Scientist: The target is an HTH cro/C1-type domain-containing protein from Actinomycetes.

Target sequence: MDTTDQYTQEEIPLSPKGIGTWVRKRRQTLSITQQELATSTNVSRQAIARLEKGSPDVRLSTALDAIQALRGQGNGA

Starting antibody Fv: VH: QVQLVQSGSEVKKPGASVTVSCKASGYTFLDYSIHWVRQAPGQGLEWIGWILLVNGETNYGQKFEDRVSMTRETSISTAYMELRSLRSDDTAVYYCLTNTEESDSLHAYWGQGTLVTVSS VL: DIQMTQSPSTLSASVGDRVTITCRASQTVDDELAWYQQKPGKAPNILIYKASSLANGVPARFSGGGSGTEFTLTISGLQPDDFATYYCQQSYDAPYTFGQGTKVEIK

Backbone model:
Amino acid sequence: MDTTDQYTQEEIPLSPKGIGTWVRKRRQTLSITQQELATSTNVSRQAIARLEKGSPDVRLSTALDAIQALRGQGNGA
Amino acid sequence: QVQLVQSGSEVKKPGASVTVSCKASGYTFLDYSIHWVRQAPGQGLEWIGWILLVNGETNYGQKFEDRVSMTRETSISTAYMELRSLRSDDTAVYYCLTNTEESDSLHAYWGQGTLVTVSS
Amino acid sequence: DIQMTQSPSTLSASVGDRVTITCRASQTVDDELAWYQQKPGKAPNILIYKASSLANGVPARFSGGGSGTEFTLTISGLQPDDFATYYCQQSYDAPYTFGQGTKVEIK
Repeated sequence: MDTTDQYTQEEIPLSPKGIGTWVRKRRQTLSITQQELATSTNVSRQAIARLEKGSPDVRLSTALDAIQALRGQGNGA
Repeated sequence: QVQLVQSGSEVKKPGASVTVSCKASGYTFLDYSIHWVRQAPGQGLEWIGWILLVNGETNYGQKFEDRVSMTRETSISTAYMELRSLRSDDTAVYYCLTNTEESDSLHAYWGQGTLVTVSS
Repeated sequence: DIQMTQSPSTLSASVGDRVTITCRASQTVDDELAWYQQKPGKAPNILIYKASSLANGVPARFSGGGSGTEFTLTISGLQPDDFATYYCQQSYDAPYTFGQGTKVEIK
């Protein structure tokens, strides 16, 4: 398992910091801005920024929507 | 209607432990985190830590790390904070709160507070 | 830890006055700054989040400003109900520290 692929596969650390790190790295790998991810997930850019920082105050549903959006974008969109 | 209801006041001796409970209603318990904050009489607010309700992960202020434990019981929508090795300067009102921001709103709710008095 | 310093510690003003409370952070907290109002014997209530966003149900006479290290809470047209202690809190880095508080006394 190479280091880049562990963040694009189905294994995401299930902590606020782990999720935040994965989202930031995956978004940057795809060359997507925070604003673009926010738009595609119907949240504020600030919500994405807090998610990437590992804030415990981001709703679980918001985190899952961002993960789902980023898993779909790199494969054929 | 979202509510956080805390357990009643406690009187403890130095060296004892206390557990404060915080029962949530009116929202999806696991979707949020719970923060704990305290306020000594006549003084300001001090953040203690948070617990992530979905998996029980915690983050404690360094001042409290060796003495505090935060847990939750998801089946009854209740969070707990235990403070061990109590000292007289732990006398305070302890609050639980949720402070969750979504795209267009903030969900910020505080419990009513629990007075813990530590005296010999 | 990020230190939060409020000024003034106590403020006396008359009904109708415009008052400003300042909160200074020891390092940048971007816009991760909230303002709370607390009345004696009660839990705090949020007024402002993200430095300048008015919380739901809060009267429009309250406003927040600033970013980075310096922030303000302004009350335009002070009312008797505004007698309280006000706290800022940063949520940029744990521990999520509070300012020491500003007591507003209405004459």

Colleague: All the structures and binding effects we discuss are computed predictions, not measurements.

Scientist: Numbering sequentially along each chain, what does heavy-chain Asp31Ile do?

Colleague: It is predicted to be damaging. Asp31, in CDR-H1, lies against target Arg59 and forms a salt bridge with it, while its backbone hydrogen-bonds to that of target Leu60. The variant has no reliable pose, but isoleucine cannot pair with a positive charge, which is a likely cost.

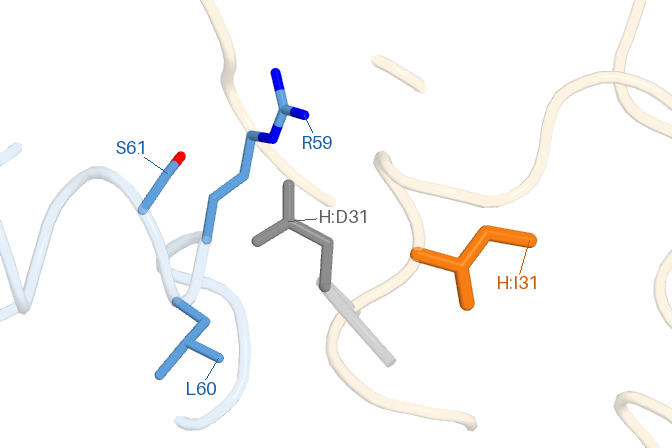
Heavy-chain Asp31Ile is laid onto the earlier pose, with the old side chain gray, the new one orange, and target Arg59, Leu60 and Ser61 blue. Dashes in these pictures mark polar contacts in a single prediction; the text goes by what most predictions agree on, which may be fewer bonds.

Scientist: What about heavy-chain Tyr32Glu, next door?

Colleague: Computed binding goes down. Tyr32 rests against target Arg59, and where the glutamate would sit is uncertain. An acid might seem a natural partner for arginine, but this position may need the broad face of a ring.

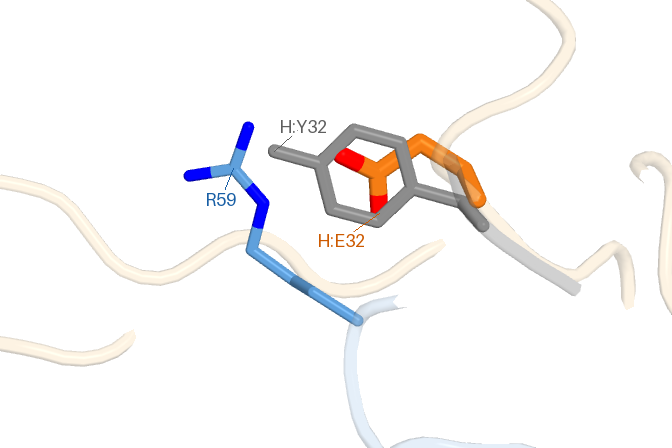
Heavy-chain Tyr32Glu is overlaid on the earlier pose beside target Arg59.

Scientist: And heavy-chain Asp31Gly/Ser33Leu/Thr100Lys?

Colleague: That variant ranks worse, with no dependable placement. It removes the acid that pairs with target Arg59 and enlarges Ser33, which touches target Pro56 and hydrogen-bonds to its backbone. Thr100, in CDR-H3, has no consistent contact. The first two edits are plausible culprits, but their effects aren't separated.

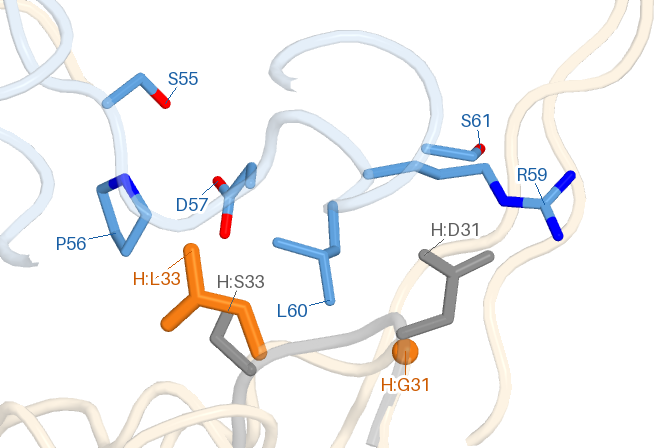
Heavy-chain Asp31Gly/Ser33Leu is laid onto the earlier pose near target Pro56, Asp57, Arg59 and Leu60.

Scientist: How does heavy-chain Leu52Pro fare?

Colleague: It lowers computed binding. Leu52, in CDR-H2, makes a nonpolar contact with target Pro16. Proline has less reach and constrains the backbone, so it may disturb the loop, though the new arrangement is unresolved.

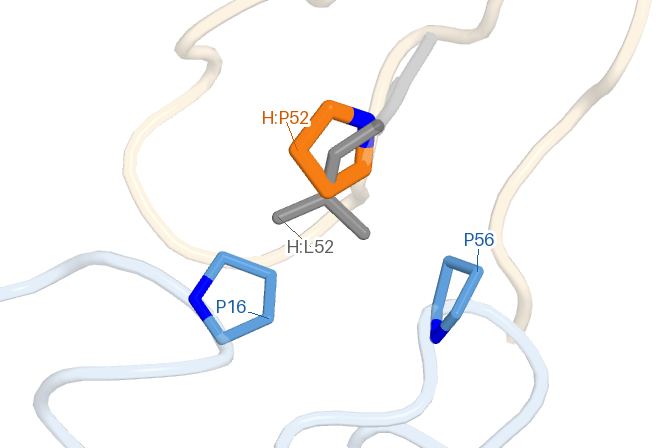
Heavy-chain Leu52Pro is shown with target Pro16 and Pro56.

Scientist: What of heavy-chain Asn55Ser with light-chain Tyr92Ile?

Colleague: The pair is predicted to be tolerated, ranking about level. Heavy-chain Asn55 hydrogen-bonds to the backbone of target Leu14, whereas serine finds no lasting partner, so that bond seems dispensable. Light-chain position 92, in CDR-L3, has no steady contact either way. The starting antibody remains the working design.

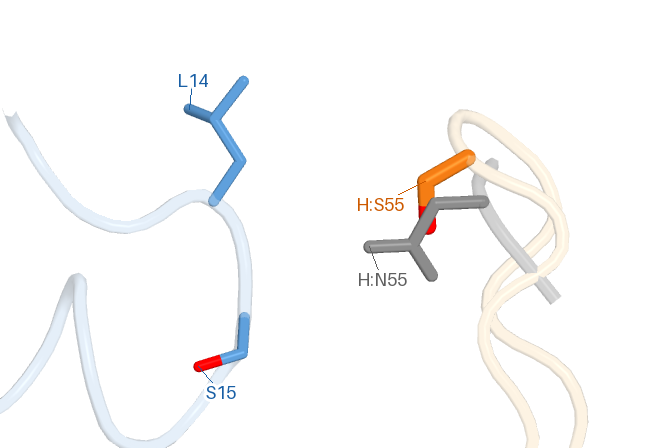
Heavy-chain Asn55Ser appears beside target Leu14 and Ser15.

Scientist: And heavy-chain His35Asn with light-chain Glu32Gln?

Colleague: Together they are predicted to be damaging. Heavy-chain His35 hydrogen-bonds to target Asp57, while light-chain Glu32 has no regular partner in this design. The shorter asparagine may fail to reach the aspartate, but with two edits and an uncertain pose, that is only an inference.

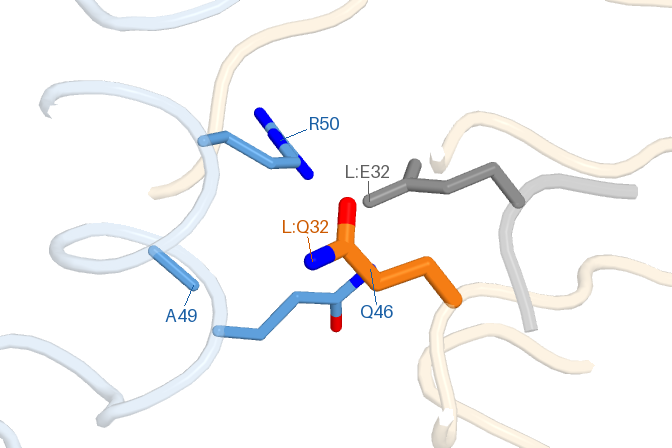
Light-chain Glu32Gln is shown with target Gln46, Ala49 and Arg50.

Scientist: Suppose heavy-chain Asp31Gly comes with light-chain Tyr92Glu?

Colleague: Computed binding drops, and the variant can't be placed with confidence. Light-chain Tyr92 has no stable contact to lose, so suspicion falls on removing the heavy-chain salt bridge to target Arg59. The added light-chain charge could also contribute.

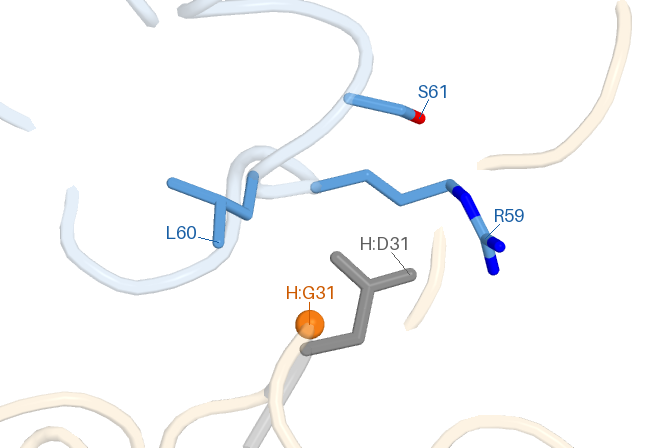
Heavy-chain Asp31Gly appears with target Arg59, Leu60 and Ser61.

Scientist: What happens with heavy-chain Ser33Ile/Glu57Gln/Ser103Glu?

Colleague: It ranks worse. In the working design, Ser33 bonds to the backbone of target Pro56, Glu57 lies against target Ser15, and Ser103 grazes target Val43 and Ser44. The new contacts are unclear. Isoleucine lacks serine's hydroxyl and may crowd the proline, but any of these edits could be responsible.

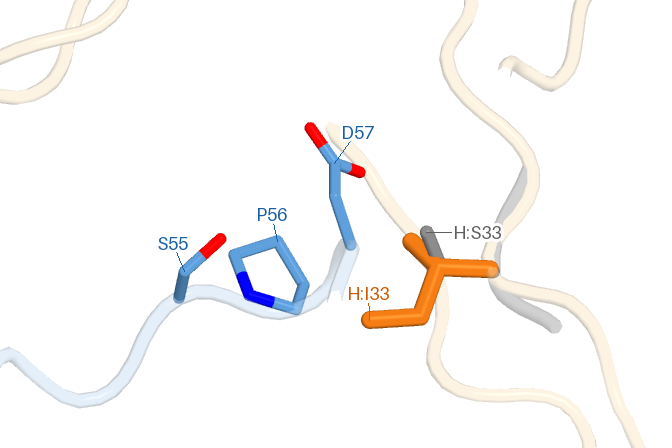
Heavy-chain Ser33Ile is overlaid on the earlier pose by target Ser55, Pro56 and Asp57.

Scientist: And heavy-chain Tyr32Val/Asn55Asp with light-chain Tyr92Lys?

Colleague: That is predicted to be damaging, and no trustworthy pose emerges. Valine removes the ring lying against target Arg59, and aspartate cannot donate asparagine's hydrogen bond to the backbone of target Leu14. Since heavy-chain 55 and light-chain 92 tolerate other edits, the lost ring is my main suspect, though the new charges may matter.

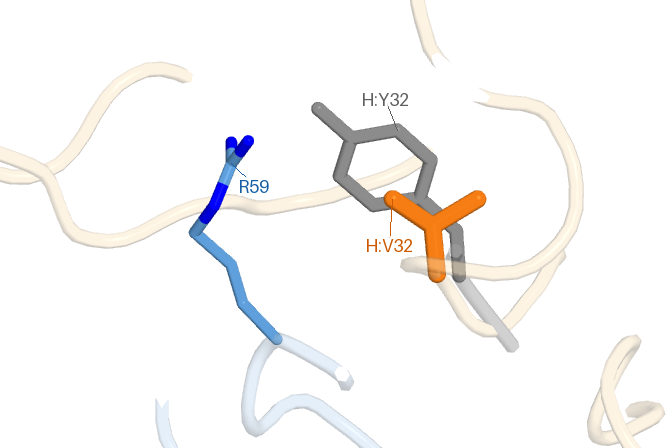
Heavy-chain Tyr32Val is shown next to target Arg59.

Scientist: What does heavy-chain Glu101Tyr do?

Colleague: It is predicted to be advantageous and joins the working design. Glu101, in CDR-H3, forms a salt bridge with target Arg50, and tyrosine lies against that arginine instead. An aromatic ring can offer arginine a broad surface and a cation–pi attraction, which may outweigh a charge pair that competes with water.

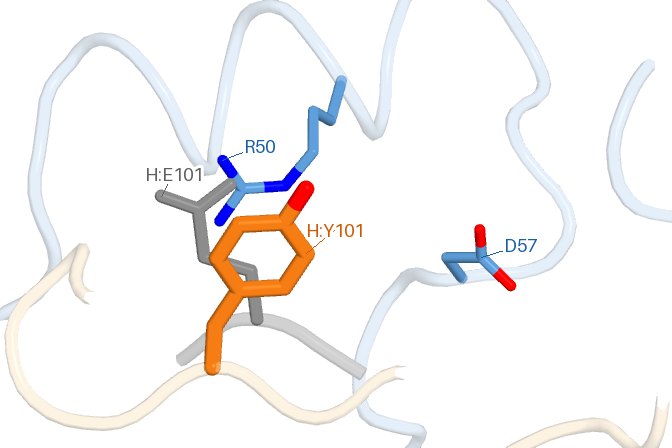
Heavy-chain Glu101Tyr appears with target Arg50 and Asp57.

Scientist: On that background, how about heavy-chain Asp31Phe/Ser33Ala/Asp104Arg?

Colleague: Computed binding goes down sharply. Asp104 hydrogen-bonds to target Ser44 and pairs with target Arg50, so arginine there could turn attraction into repulsion. The variant also gives up the acid facing target Arg59 and the hydroxyl bonding to target Pro56. Its pose is unsettled, and no single edit can take the blame.

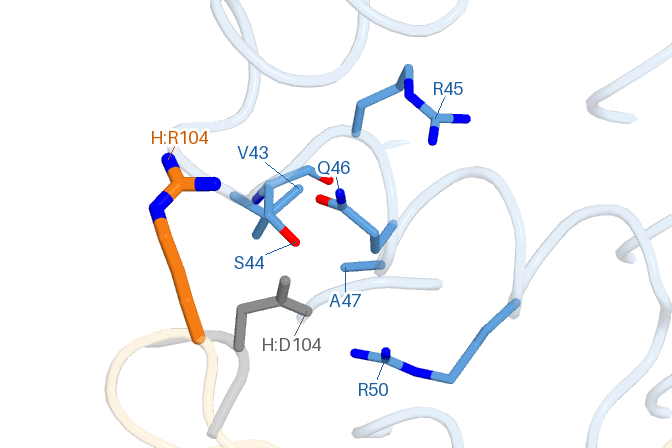
Heavy-chain Asp104Arg is laid onto the earlier pose near target Ser44, Gln46 and Arg50.

Scientist: And heavy-chain Glu57Phe/Ser103Gly?

Colleague: Computed binding goes up, and both edits are carried forward. Phenylalanine rests against target Ser15, as glutamate does. Ser103 has no persistent contact by this stage, whereas glycine just brushes target Arg50. Glycine's flexibility may help CDR-H3 settle, but this variant alone can't say which edit helps.

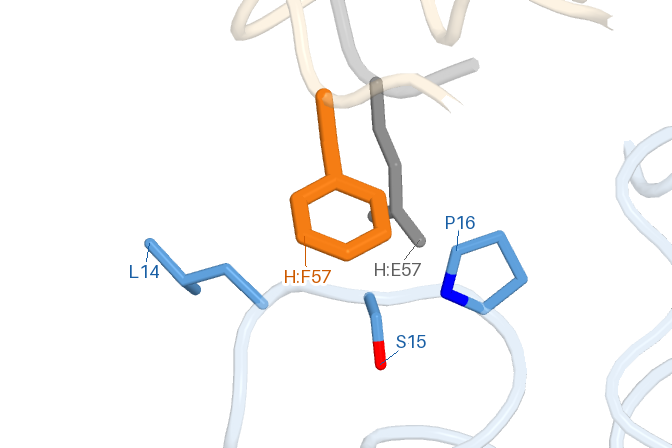
Heavy-chain Glu57Phe is shown with target Leu14, Ser15 and Pro16.

Scientist: What does heavy-chain Tyr32Glu do in this working design?

Colleague: It ranks far worse. The tyrosine now lies against both target Val58 and Arg59, while the glutamate variant has no convincing placement. As with valine at this position, losing the ring's broad surface is a plausible explanation.

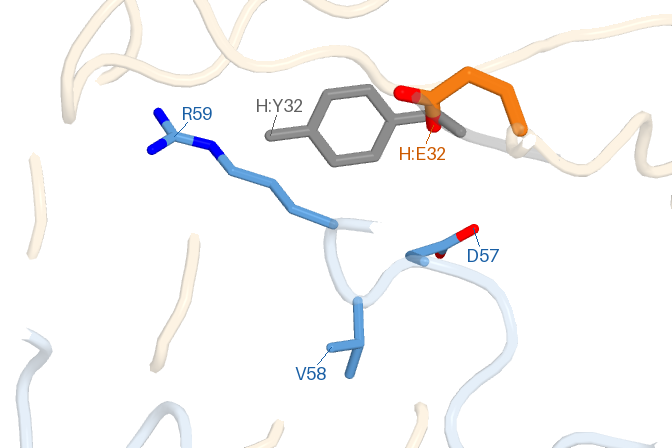
Heavy-chain Tyr32Glu appears beside target Asp57, Val58 and Arg59.

Scientist: And heavy-chain Gly103Ser on its own?

Colleague: The reversal is predicted to be damaging, so glycine stays. Serine loses the faint touch on target Arg50, although heavy-chain Asp104 gains a salt bridge to that residue. This isolates a benefit from glycine. The contacts explain it poorly, and backbone freedom may be the reason.

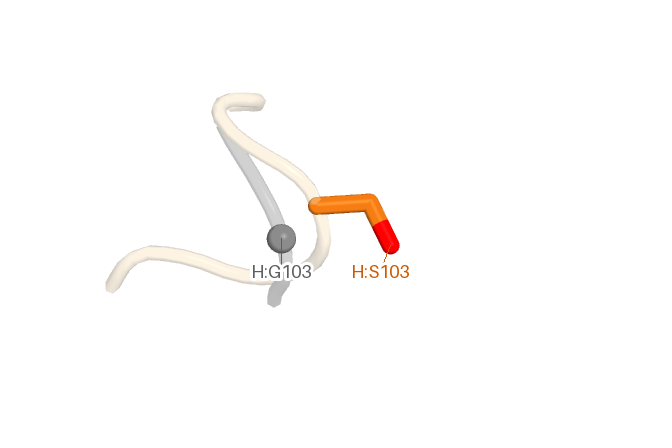
Heavy-chain Gly103Ser is shown with no target residue near enough to draw.

Scientist: How does heavy-chain Leu30Arg fare?

Colleague: Computed binding falls steeply. Leu30, in CDR-H1, only skims target Leu60, which hardly explains so large a loss. With no reliable pose for the variant, I can only suggest that a positive charge is unwelcome in the loop engaging target Arg59.

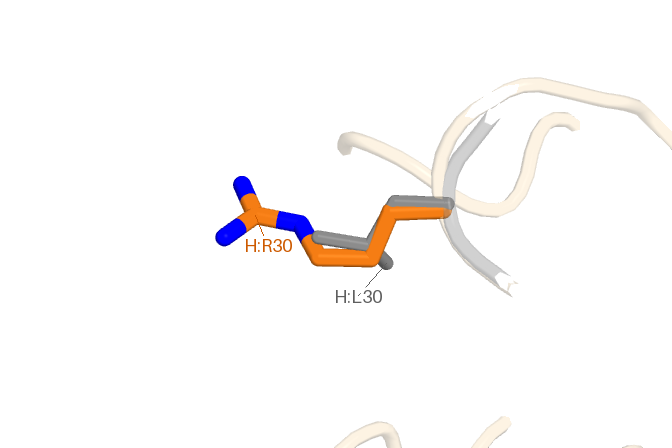
Heavy-chain Leu30Arg appears without any target residue in drawing range.

Scientist: What about heavy-chain Trp50Leu?

Colleague: It is predicted to be tolerated, leaving the ranking essentially unchanged. Trp50, in CDR-H2, spans target Pro16 and Pro56, while leucine reaches only Pro56, against which heavy-chain Ser33 no longer packs. Perhaps in compensation, heavy-chain Phe57 picks up target Pro16 and heavy-chain Asp104 pairs with target Arg50. The working design keeps tryptophan.

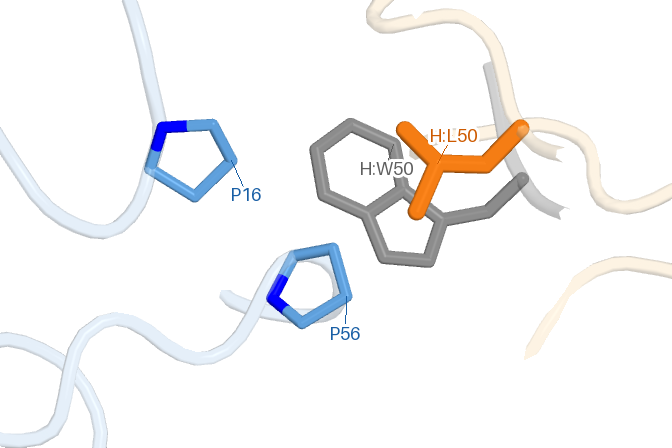
Heavy-chain Trp50Leu is shown with target Pro16 and Pro56.

Scientist: And heavy-chain Phe57Glu/Ala108Ser with light-chain Glu32Asp?

Colleague: That variant ranks better and becomes the working design. Heavy-chain position 57 touches target Ser15 either way, and position 108 has no steady contact before or after. In CDR-L1, light-chain Glu32 by now forms a salt bridge with target Lys53. Aspartate keeps it, and light-chain Asp30 gains one too. The shorter acid may let both approach the lysine, but no edit is isolated here.

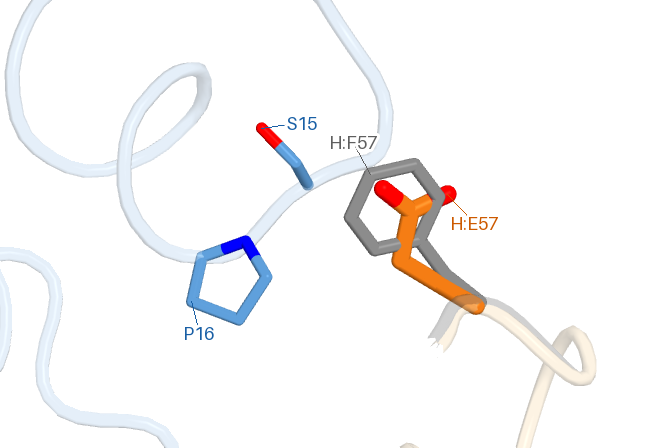
Heavy-chain Phe57Glu appears beside target Ser15 and Pro16.

Scientist: Which design is best overall?

Colleague: That last one, which differs from the start by heavy-chain Glu101Tyr/Ser103Gly/Ala108Ser and light-chain Glu32Asp. It ranks far better than the starting antibody, and its predicted interface is moderately confident.

Final sequence: VH: QVQLVQSGSEVKKPGASVTVSCKASGYTFLDYSIHWVRQAPGQGLEWIGWILLVNGETNYGQKFEDRVSMTRETSISTAYMELRSLRSDDTAVYYCLTNTYEGDSLHSYWGQGTLVTVSS VL: DIQMTQSPSTLSASVGDRVTITCRASQTVDDDLAWYQQKPGKAPNILIYKASSLANGVPARFSGGGSGTEFTLTISGLQPDDFATYYCQQSYDAPYTFGQGTKVEIK

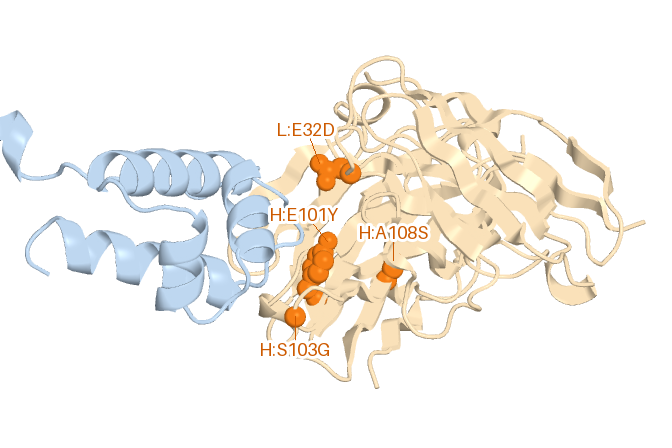
The whole final complex shows the target in pale blue and the binder in pale orange, with side chains that differ from the start as orange spheres.

Scientist: So what does this target want from a binder?

Colleague: The predictions favor a heavy chain that grips the target from Pro56 to Leu60. That means an acid at heavy-chain 31 and an aromatic ring at 32 for target Arg59. It probably also means a small hydrogen-bonding residue at heavy-chain 33 for target Pro56 and histidine at 35 for target Asp57, though those two change only alongside other edits.

Near target Arg50, they favor heavy-chain tyrosine at 101, glycine at 103 and probably aspartate at 104. Target Pro16 appears to suit heavy-chain Leu52, and target Lys53 the light-chain aspartates at 30 and 32. Heavy-chain positions 50, 55 and 57 allow some latitude.

The predictions argue against stripping the acid or ring from heavy-chain 31 and 32, and against arginine at 30 or proline at 52. Less certainly, they discourage bulk at heavy-chain 33 and a positive charge at 104.